Scientist: How can a nanobody grip a surface that mixes aromatic rings, charged side chains and exposed backbone? That is the problem posed by this site on a Mycobacteriaceae Immunity protein 63 domain-containing protein.

Target: MKSLLEFFLHYLDFLYLDPRYHVTDSTTSGDPTTNASLTLTGPLISLELTNDRGQFGFAIAPTALAESPDNWFRATLIRQYLDDYDETNVVSPDETVAWIRSNRDRIEQLFVEGEAEHSCEELINLAKALAIKYFGPPQG

Starting nanobody: QLQLVESGGGLVQAGGSLRLSCTASGSVNFQGWFRQGPGKEREFVAVIDGFFRGTYYVDSVKGRFTISRDNAKNTLYLQMNSLKSEDTAVYYCAAVDEDDLRKKYWGKGTRVTVSS

Predicted starting complex, target first:
């Protein structure tokens, strides 16, 4: 939790200083896949910052559909969807936040009422296609 | 170097359940299950994003299969419920390297046979 809070305070001011965004959840342990997390909820999007085994990551959901875990997407997937940026080119967590900061309006527009369900379907299909691509067929 | 060891396969009657396990010897990013039925190509079954809540399933298993991890044991699970004869396959655990998403690892497979 300490290192996650330090990262949050340093890099996520564009969200926690925005009065439309609220910290709505936090975890410190209980799920072996994450060590700590914070969730900010805005009017169109919700964002989860996670520290998993010392690695920071970002997931984004449309706020209206955030109760379903299927509608949470890694920020690098959304970047690939919007910018055709190949997520196998791994970047630092602070570069990922810089991209979110610069593209917040585009991300919110994916998830406006009337578009959010379609955008989720496209992101899910992209995630499935990438999973198949990354693993390829088994050898032998 | 990195090794994936699968277990939990076997013979089960239709409508039954099995739980597959896969233990990794080191750190991984994405992990997943693939399967290869008799005379068929390998197909995607389920994947879990190692950083986030992202789980993804092929449509034919959604609602019946659940992928999960125990990070303390570095073990991936596939809970398979309401098994059908078309689920008969060799099931492979797969993982993507933590630092290089183009580098992948495969287990030897565990056989699942669903009898009617």
């Amino acid at each position: 939790m300490k290192s996650l809070l330090e990262f949050f305070l340093h890099y996520l001011d564009f969200l926690y200083l925005d009065p439309r965004y609220h910290v709505t959840d936090s975890t410190t342990s209980g799920d072996p896949t994450t060590n700590a997390s914070l969730t900010l909820t805005g009017p169109l999007i919700s964002l989860e910052l996670t520290n998993d085994r010392g690695q920071f990551g970002f997931a984004i959901a449309p706020t209206a559909l955030a109760e379903s875990p299927d509608n949470w997407f890694r920020a690098t997937l959304i970047r690939q969807y919007l910018d055709d940026y190949d997520e196998t080119n791994v970047v630092s967590p602070d570069e990922t936040v810089a991209w979110i900061r610069s593209n917040r309006d585009r991300i919110e527009q994916l998830f406006v009422e009337g578009e959010a369900e379609h955008s989720c379907e496209e992101l899910i299909n992209l995630a499935k296609a990438l999973a198949i691509k990354y693993f390829g067929p088994p050898q032998g | 170097q990195l090794q994936l060891v699968e277990s939990g396969g076997g013979l089960v009657q239709a409508g039954g359940s099995l739980r597959l396990s896969c233990t990794a010897s080191g750190s991984v990013n994405f992990q997943g299950w693939f399967r290869q039925g008799p005379g068929k190509e390998r197909e995607f079954v389920a994947v879990i994003d190692g950083f986030f809540r992202g789980t993804y399933y092929v449509d034919s298993v959604k609602g019946r299969f659940t992928i999960s991890r125990d990070n303390a044991k570095n073990t991936l699970y596939l809970q398979m419920n309401s098994l059908k004869s078309e689920d008969t396959a060799v099931y492979y655990c797969a993982a993507v390297d933590e630092d290089d998403l183009r580098k992948k690892y495969w287990g030897k497979g565990t056989r699942v046979t669903v009898s009617s």

Colleague: All structures and outcomes here come from computation, not experiment. Numbering is sequential along each chain, with no antibody scheme. Initially, binder Phe30, Phe34, Ala94, Val96 and Trp106 surround the target's helical Phe135.

Scientist: Binder Asn29 has no stable target contact. Is N29Y beneficial, detrimental or neutral?

Colleague: Detrimental, by prediction, so the starting design stays. The variant cannot be placed reliably on the target, leaving the cause unclear.

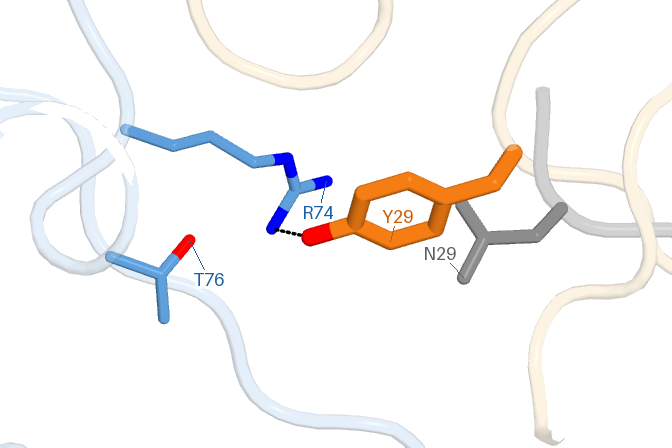
N29Y near target Arg74 and Thr76, with the old side chain gray, the new one orange and target residues blue. Throughout, dashed lines are the polar contacts of just the one model drawn; only those that persist from model to model count as bonds in the text.

Scientist: Binder Gly54 lacks a steady partner, Glu98 hydrogen-bonds to target Gln55, and Lys104 lies against target Tyr134 and Phe135, bonding to the former's backbone. How would you classify G54N+E98R+K104S?

Colleague: Enhancing for predicted affinity; it becomes the best design so far. Asn54 and Arg98 hydrogen-bond to the target backbone at Trp72 and Arg53 respectively, while Ser104 still touches Phe135. The new bonds may help, but no edit is isolated.

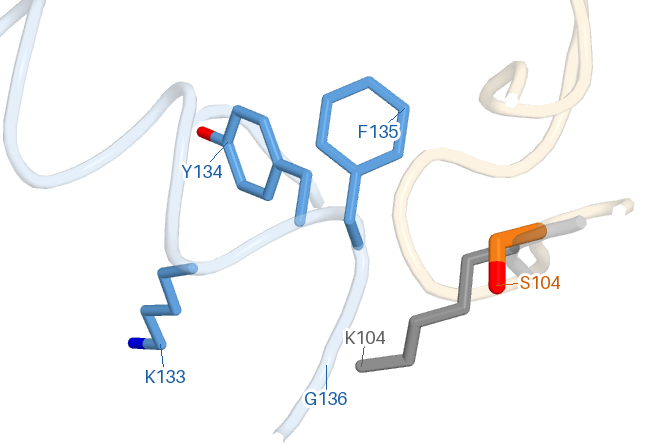
K104S beside target Tyr134 and Phe135.

Scientist: Binder Arg53 now has no steady contact, Ala95 grazes target Phe135, and Asp99 hydrogen-bonds to target Gln55. Which way does R53N+A95M+D99W push binding?

Colleague: Sharply downward, in the prediction. Asn53 and Met95 add no contacts, and Trp99 only brushes target Gln55 and Val90. Losing the hydrogen bond may contribute.

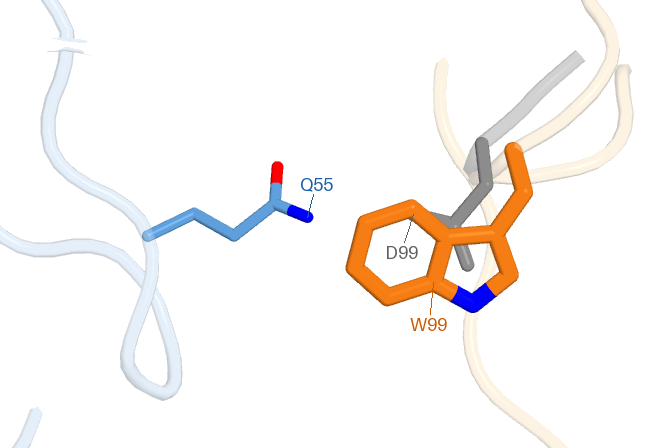
D99W beside target Gln55.

Scientist: Binder Asn54 bonds to the backbone of target Trp72, in a loop. How does N54G fare against the best design so far?

Colleague: It is predicted to fare worse, so Asn54 stays. Glycine loses the contact, suggesting that asparagine's amide contributes to the earlier gain.

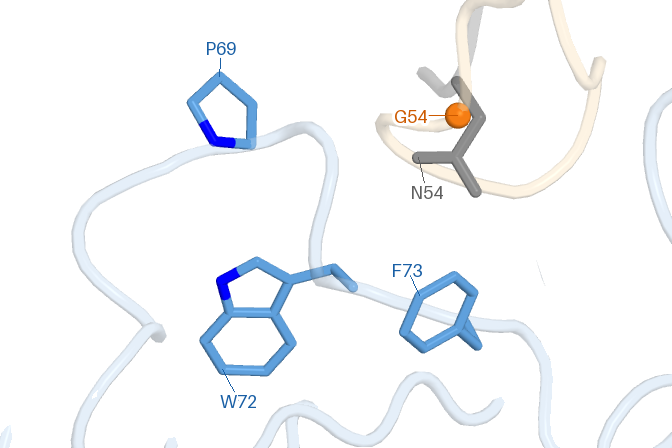
N54G near target Pro69, Trp72 and Phe73.

Scientist: Binder Phe51 covers target Asp52, Gln55, Phe56 and Gly57, Asn54 bonds to Trp72, and Arg102 bonds to target Thr88 and Asn89. What do you predict for F51Y+N54V+R102Q?

Colleague: Probably much weaker engagement. Tyr51 keeps only Gln55, Val54 rests on target Trp72 and Phe73 without a hydrogen bond, and Gln102 skims Thr88. These losses seem to outweigh a new salt bridge from binder Lys62 to target Asp70.

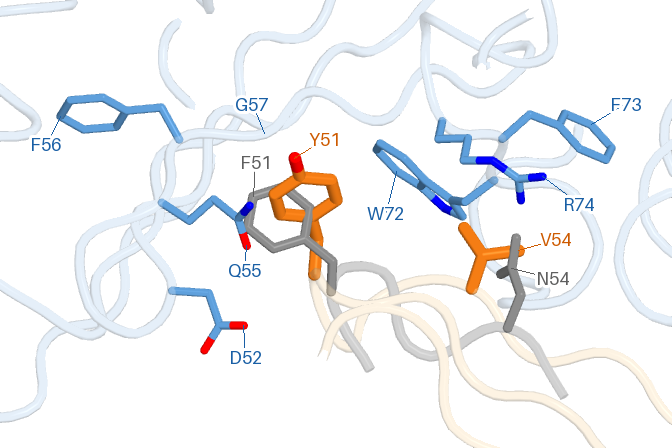
F51Y+N54V with target Asp52, Gln55, Trp72 and Phe73.

Scientist: Binder Asp49 forms a salt bridge with target Arg74, and Phe51 covers the strand patch around target Gln55. Does D49E+F51M gain or lose affinity?

Colleague: It gains predicted affinity, and both edits carry forward. Glu49 keeps the bridge, while Met51 covers the same patch and adds target Thr50. A flexible chain may fit the strands better than a ring, though glutamate's longer reach could also matter.

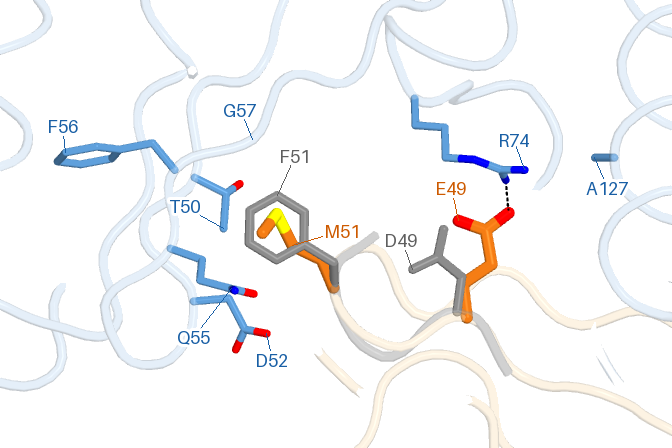
D49E+F51M with target Thr50, Asp52, Gln55 and Arg74.

Scientist: Binder Ser27 grazes target Arg53, Phe30 meets target Ala131, Tyr134 and Phe135, and Arg102 bonds to Thr88 and Asn89. Choose a label for S27M+F30Y+R102G.

Colleague: Detrimental, as modelled. Met27 settles against target Arg53 and Tyr30 adds a hydrogen bond to target Arg74, but Gly102 lets go of its loop partners. That loss may outweigh the additions.

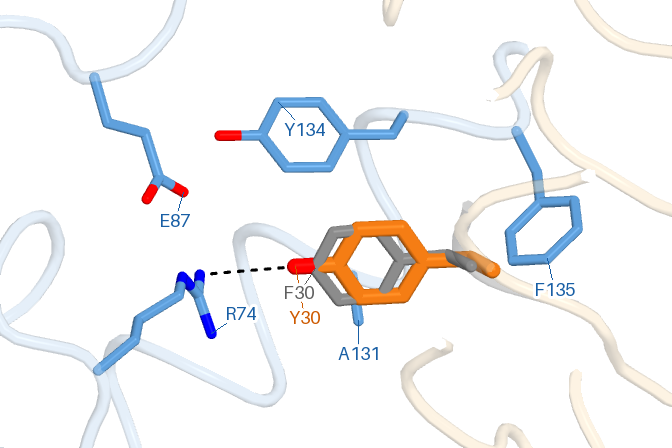
F30Y among target Arg74, Ala131, Tyr134 and Phe135.

Scientist: Binder Lys103 makes no lasting contact. Is K103H enhancing, neutral or detrimental?

Colleague: Neutral for computed affinity, and it is not kept. Histidine finds no partner either, which probably explains the indifference.

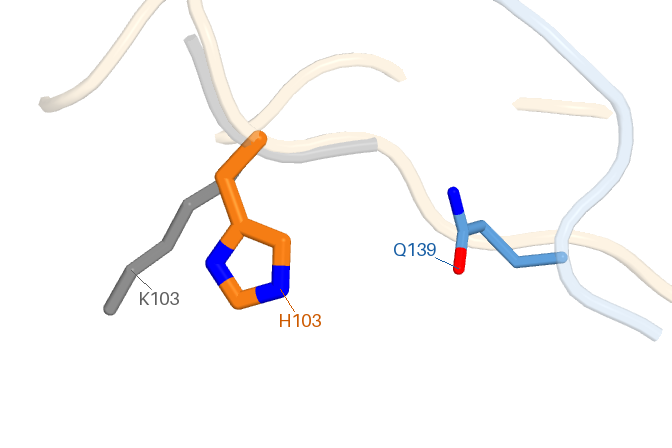
K103H with target Gln139.

Scientist: Binder Val28 brushes target Arg53, and Met51 spans the strand patch. In which direction does V28D+M51N move binding?

Colleague: Steeply downward, by prediction. Asp28 remains peripheral, while Asn51 hardly reaches target Thr50 and Asp52. Binder Phe52 also loses Thr50, and Arg102 its bond to Thr88. A short polar side chain probably cannot replace methionine's packing, although Asp28 may share the blame.

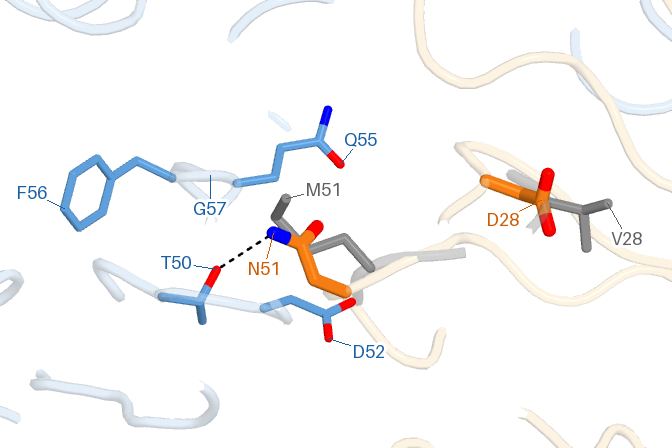
V28D+M51N with target Thr50, Asp52 and Gln55.

Scientist: Binder Ser104 rests against target Phe135. How does the reversal S104K compare with the best design so far?

Colleague: It is expected to fare about equally, so serine stays. Lysine regains its bond to the target Tyr134 backbone without evident benefit, suggesting that K104S contributes little to the earlier gain.

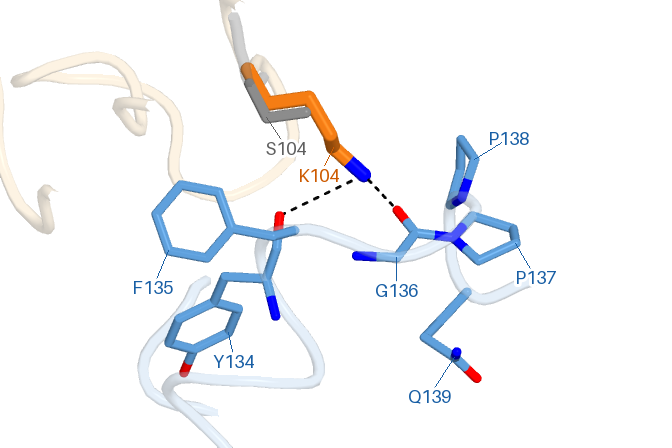
S104K beside target Tyr134, Phe135 and Gly136.

Scientist: Binder Val28 skims target Arg53, Phe30 sits against the helix, and Asp99 bonds to Gln55. Predict the consequence of V28A+F30Y+D99N.

Colleague: Probably no change in engagement, and nothing is kept. Ala28 stays marginal, Tyr30 bonds to target Arg74, and Asn99 preserves the Gln55 bond. Unless effects cancel, position 99 needs no charge and position 30 tolerates a hydroxyl.

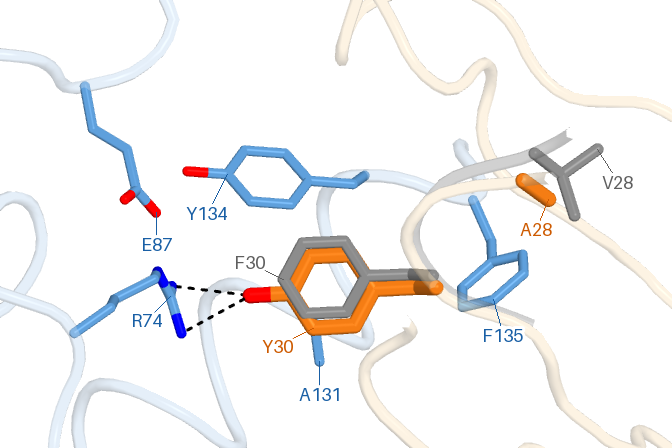
V28A+F30Y with target Arg74, Tyr134 and Phe135.

Scientist: Binder Val96 nestles against target Tyr134 and Phe135. Tell me whether V96Y gains or loses affinity.

Colleague: It loses a great deal of predicted affinity. Tyr96 retains only Phe135, and binder Phe30, Phe52 and Leu101 lose target Ala131, Thr50 and Tyr134 respectively. The large ring probably crowds a snug space and displaces its neighbours.

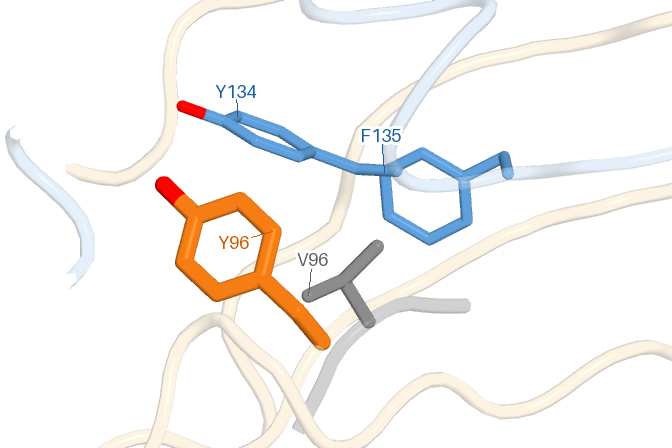
V96Y beside target Tyr134 and Phe135.

Scientist: Binder Asn54 still bonds to the target Trp72 backbone. Which label fits N54Y?

Colleague: Detrimental, according to the prediction. Tyrosine leans on Trp72 without that bond, while binder Glu49 loses its salt bridge and Met51 loses Thr50. Bulk seems a poor substitute for a well-placed amide.

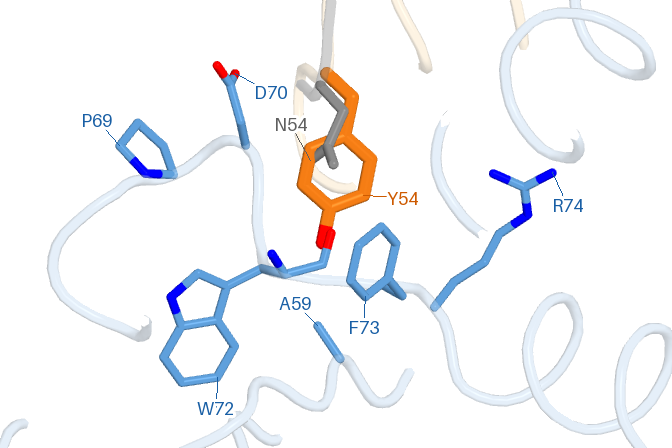
N54Y near target Trp72, Phe73 and Arg74.

Scientist: Binder Arg102 lies against target Thr88 and bonds to both it and Asn89. Classify the effect of R102L.

Colleague: Neutral for modelled affinity, so arginine remains. Leucine gives up both bonds but still touches Thr88, suggesting that packing can suffice here.

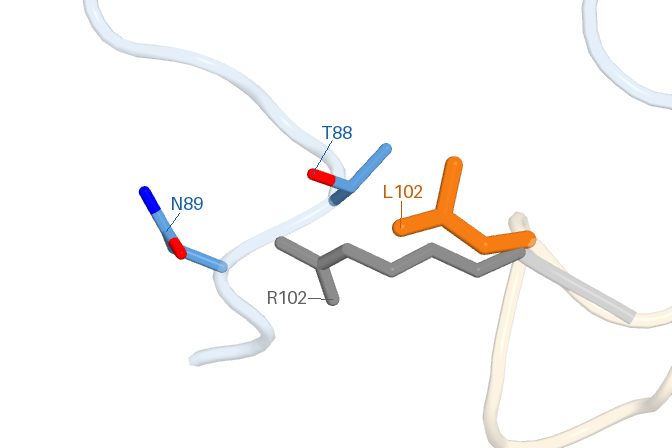
R102L beside target Thr88 and Asn89.

Scientist: Binder Phe52 spans target Thr50, Gly57, Phe58, Ala59 and Arg74; Asn54 bonds to Trp72, and Ser104 touches Phe135. Where does F52I+N54L+S104Y push binding?

Colleague: Far downward, as computed. Ile52 keeps only Ala59 and Arg74, Leu54 trades the hydrogen bond for packing, and Tyr104 shifts to target Gly136, Pro137 and Gln139. Binder Glu49's bridge also breaks. Reduced strand coverage and lost polar contacts may both contribute.

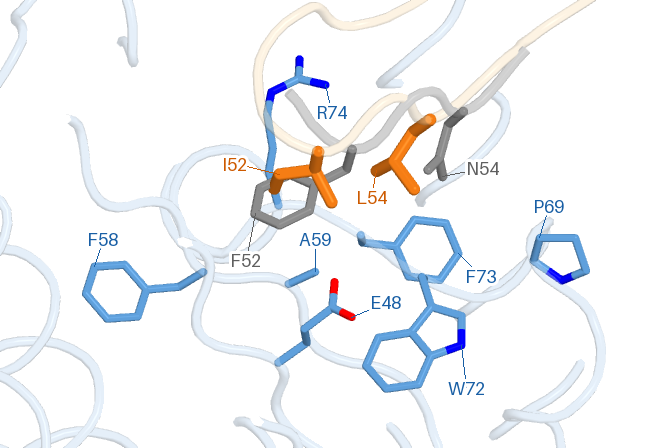
F52I+N54L with target Phe58, Ala59, Trp72 and Arg74.

Scientist: Binder Gly50 lightly touches target Asp52 and Arg53, while Asn54 holds the Trp72 backbone. How does G50V+N54G fare?

Colleague: About equally, by prediction, so the pair is not kept. Val50 grazes target Arg53, Gly54 loses the bond, and binder Arg53 gains a salt bridge to target Glu48. Since N54G alone fares worse in an earlier design, valine may be compensating.

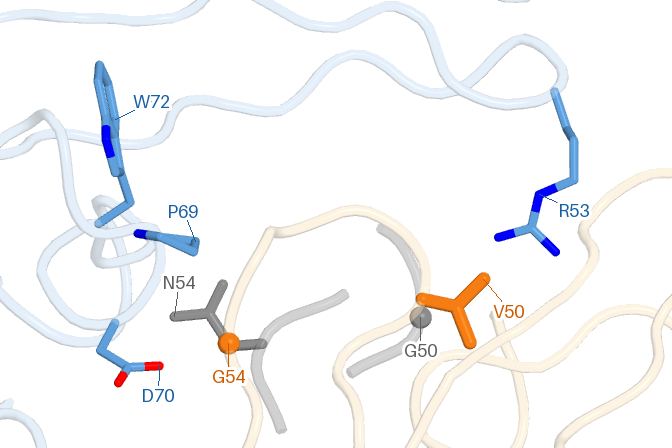
G50V+N54G with target Arg53, Asp70 and Trp72.

Scientist: Binder Gly50 skims target Asp52 and Arg53, and Arg98 bonds to that arginine's backbone and to Gln55. What consequence do you expect from G50Y+R98S?

Colleague: Probably weaker engagement. Tyr50 hydrogen-bonds to target Asp52 and Arg53, but Ser98 scarcely reaches Gln55. Losing Arg98's bonds may cost more than tyrosine supplies, or the ring may fit poorly.

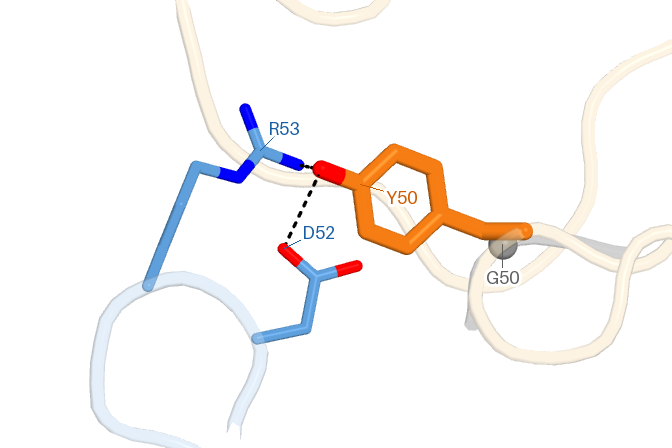
G50Y beside target Asp52 and Arg53.

Scientist: Binder Gly50 still has only those faint contacts. Does G50V alone gain or lose affinity?

Colleague: It gains affinity in the prediction and is kept. The contacts do not explain why: Val50 has no stable partner, and binder Met51 loses target Thr50 and Phe56. Valine might stiffen the binder's loop, but that is conjecture.

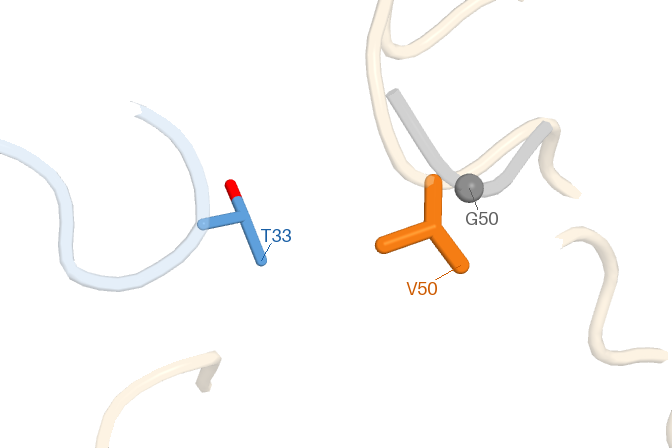
G50V with target Thr33.

Scientist: Which design is best overall?

Colleague: The one carrying D49E+G50V+F51M+G54N+E98R+K104S. It is predicted to bind far better than the start, with a confidently modelled interface.

Its sequence: QLQLVESGGGLVQAGGSLRLSCTASGSVNFQGWFRQGPGKEREFVAVIEVMFRNTYYVDSVKGRFTISRDNAKNTLYLQMNSLKSEDTAVYYCAAVDRDDLRKSYWGKGTRVTVSS

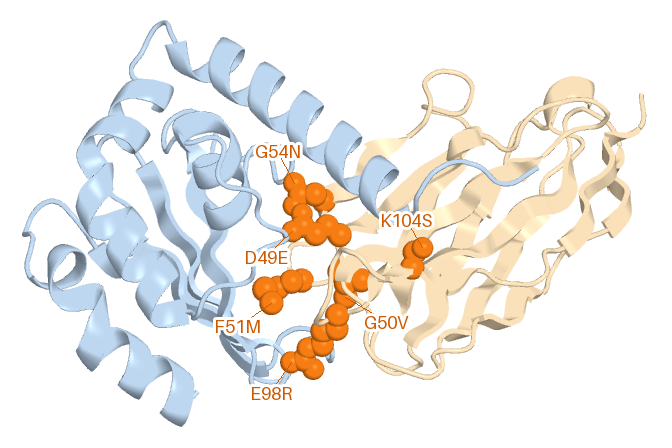
The final complex, with the target pale blue, the binder pale orange and side chains that differ from the start as orange spheres.

Scientist: So what does this target want from a binder?

Colleague: The predictions favor a hydrophobic cluster around target Tyr134 and Phe135, built from binder Phe30, Phe34, Val47, Ala94, Trp106 and a compact Val96. Across the target's strands, they favor flexible Met51 and aromatic Phe52, although those positions change only alongside others. Valine is preferred to glycine at binder position 50.

Among polar contacts, they favor binder Asn54 on the target Trp72 backbone. The best design also pairs acidic Glu49 with target Arg74 and reaches the target Arg53 backbone with Arg98. Binder position 99 appears to suit a small hydrogen-bonding residue, and 102 one long enough to meet target Thr88.

They argue against tyrosine at binder positions 29, 54 or 96, glycine at 54 and, less certainly, shorter side chains at 51, 52 or 98. Above all, they discourage adding contacts at the expense of those already holding the helix, strands and Trp72 loop.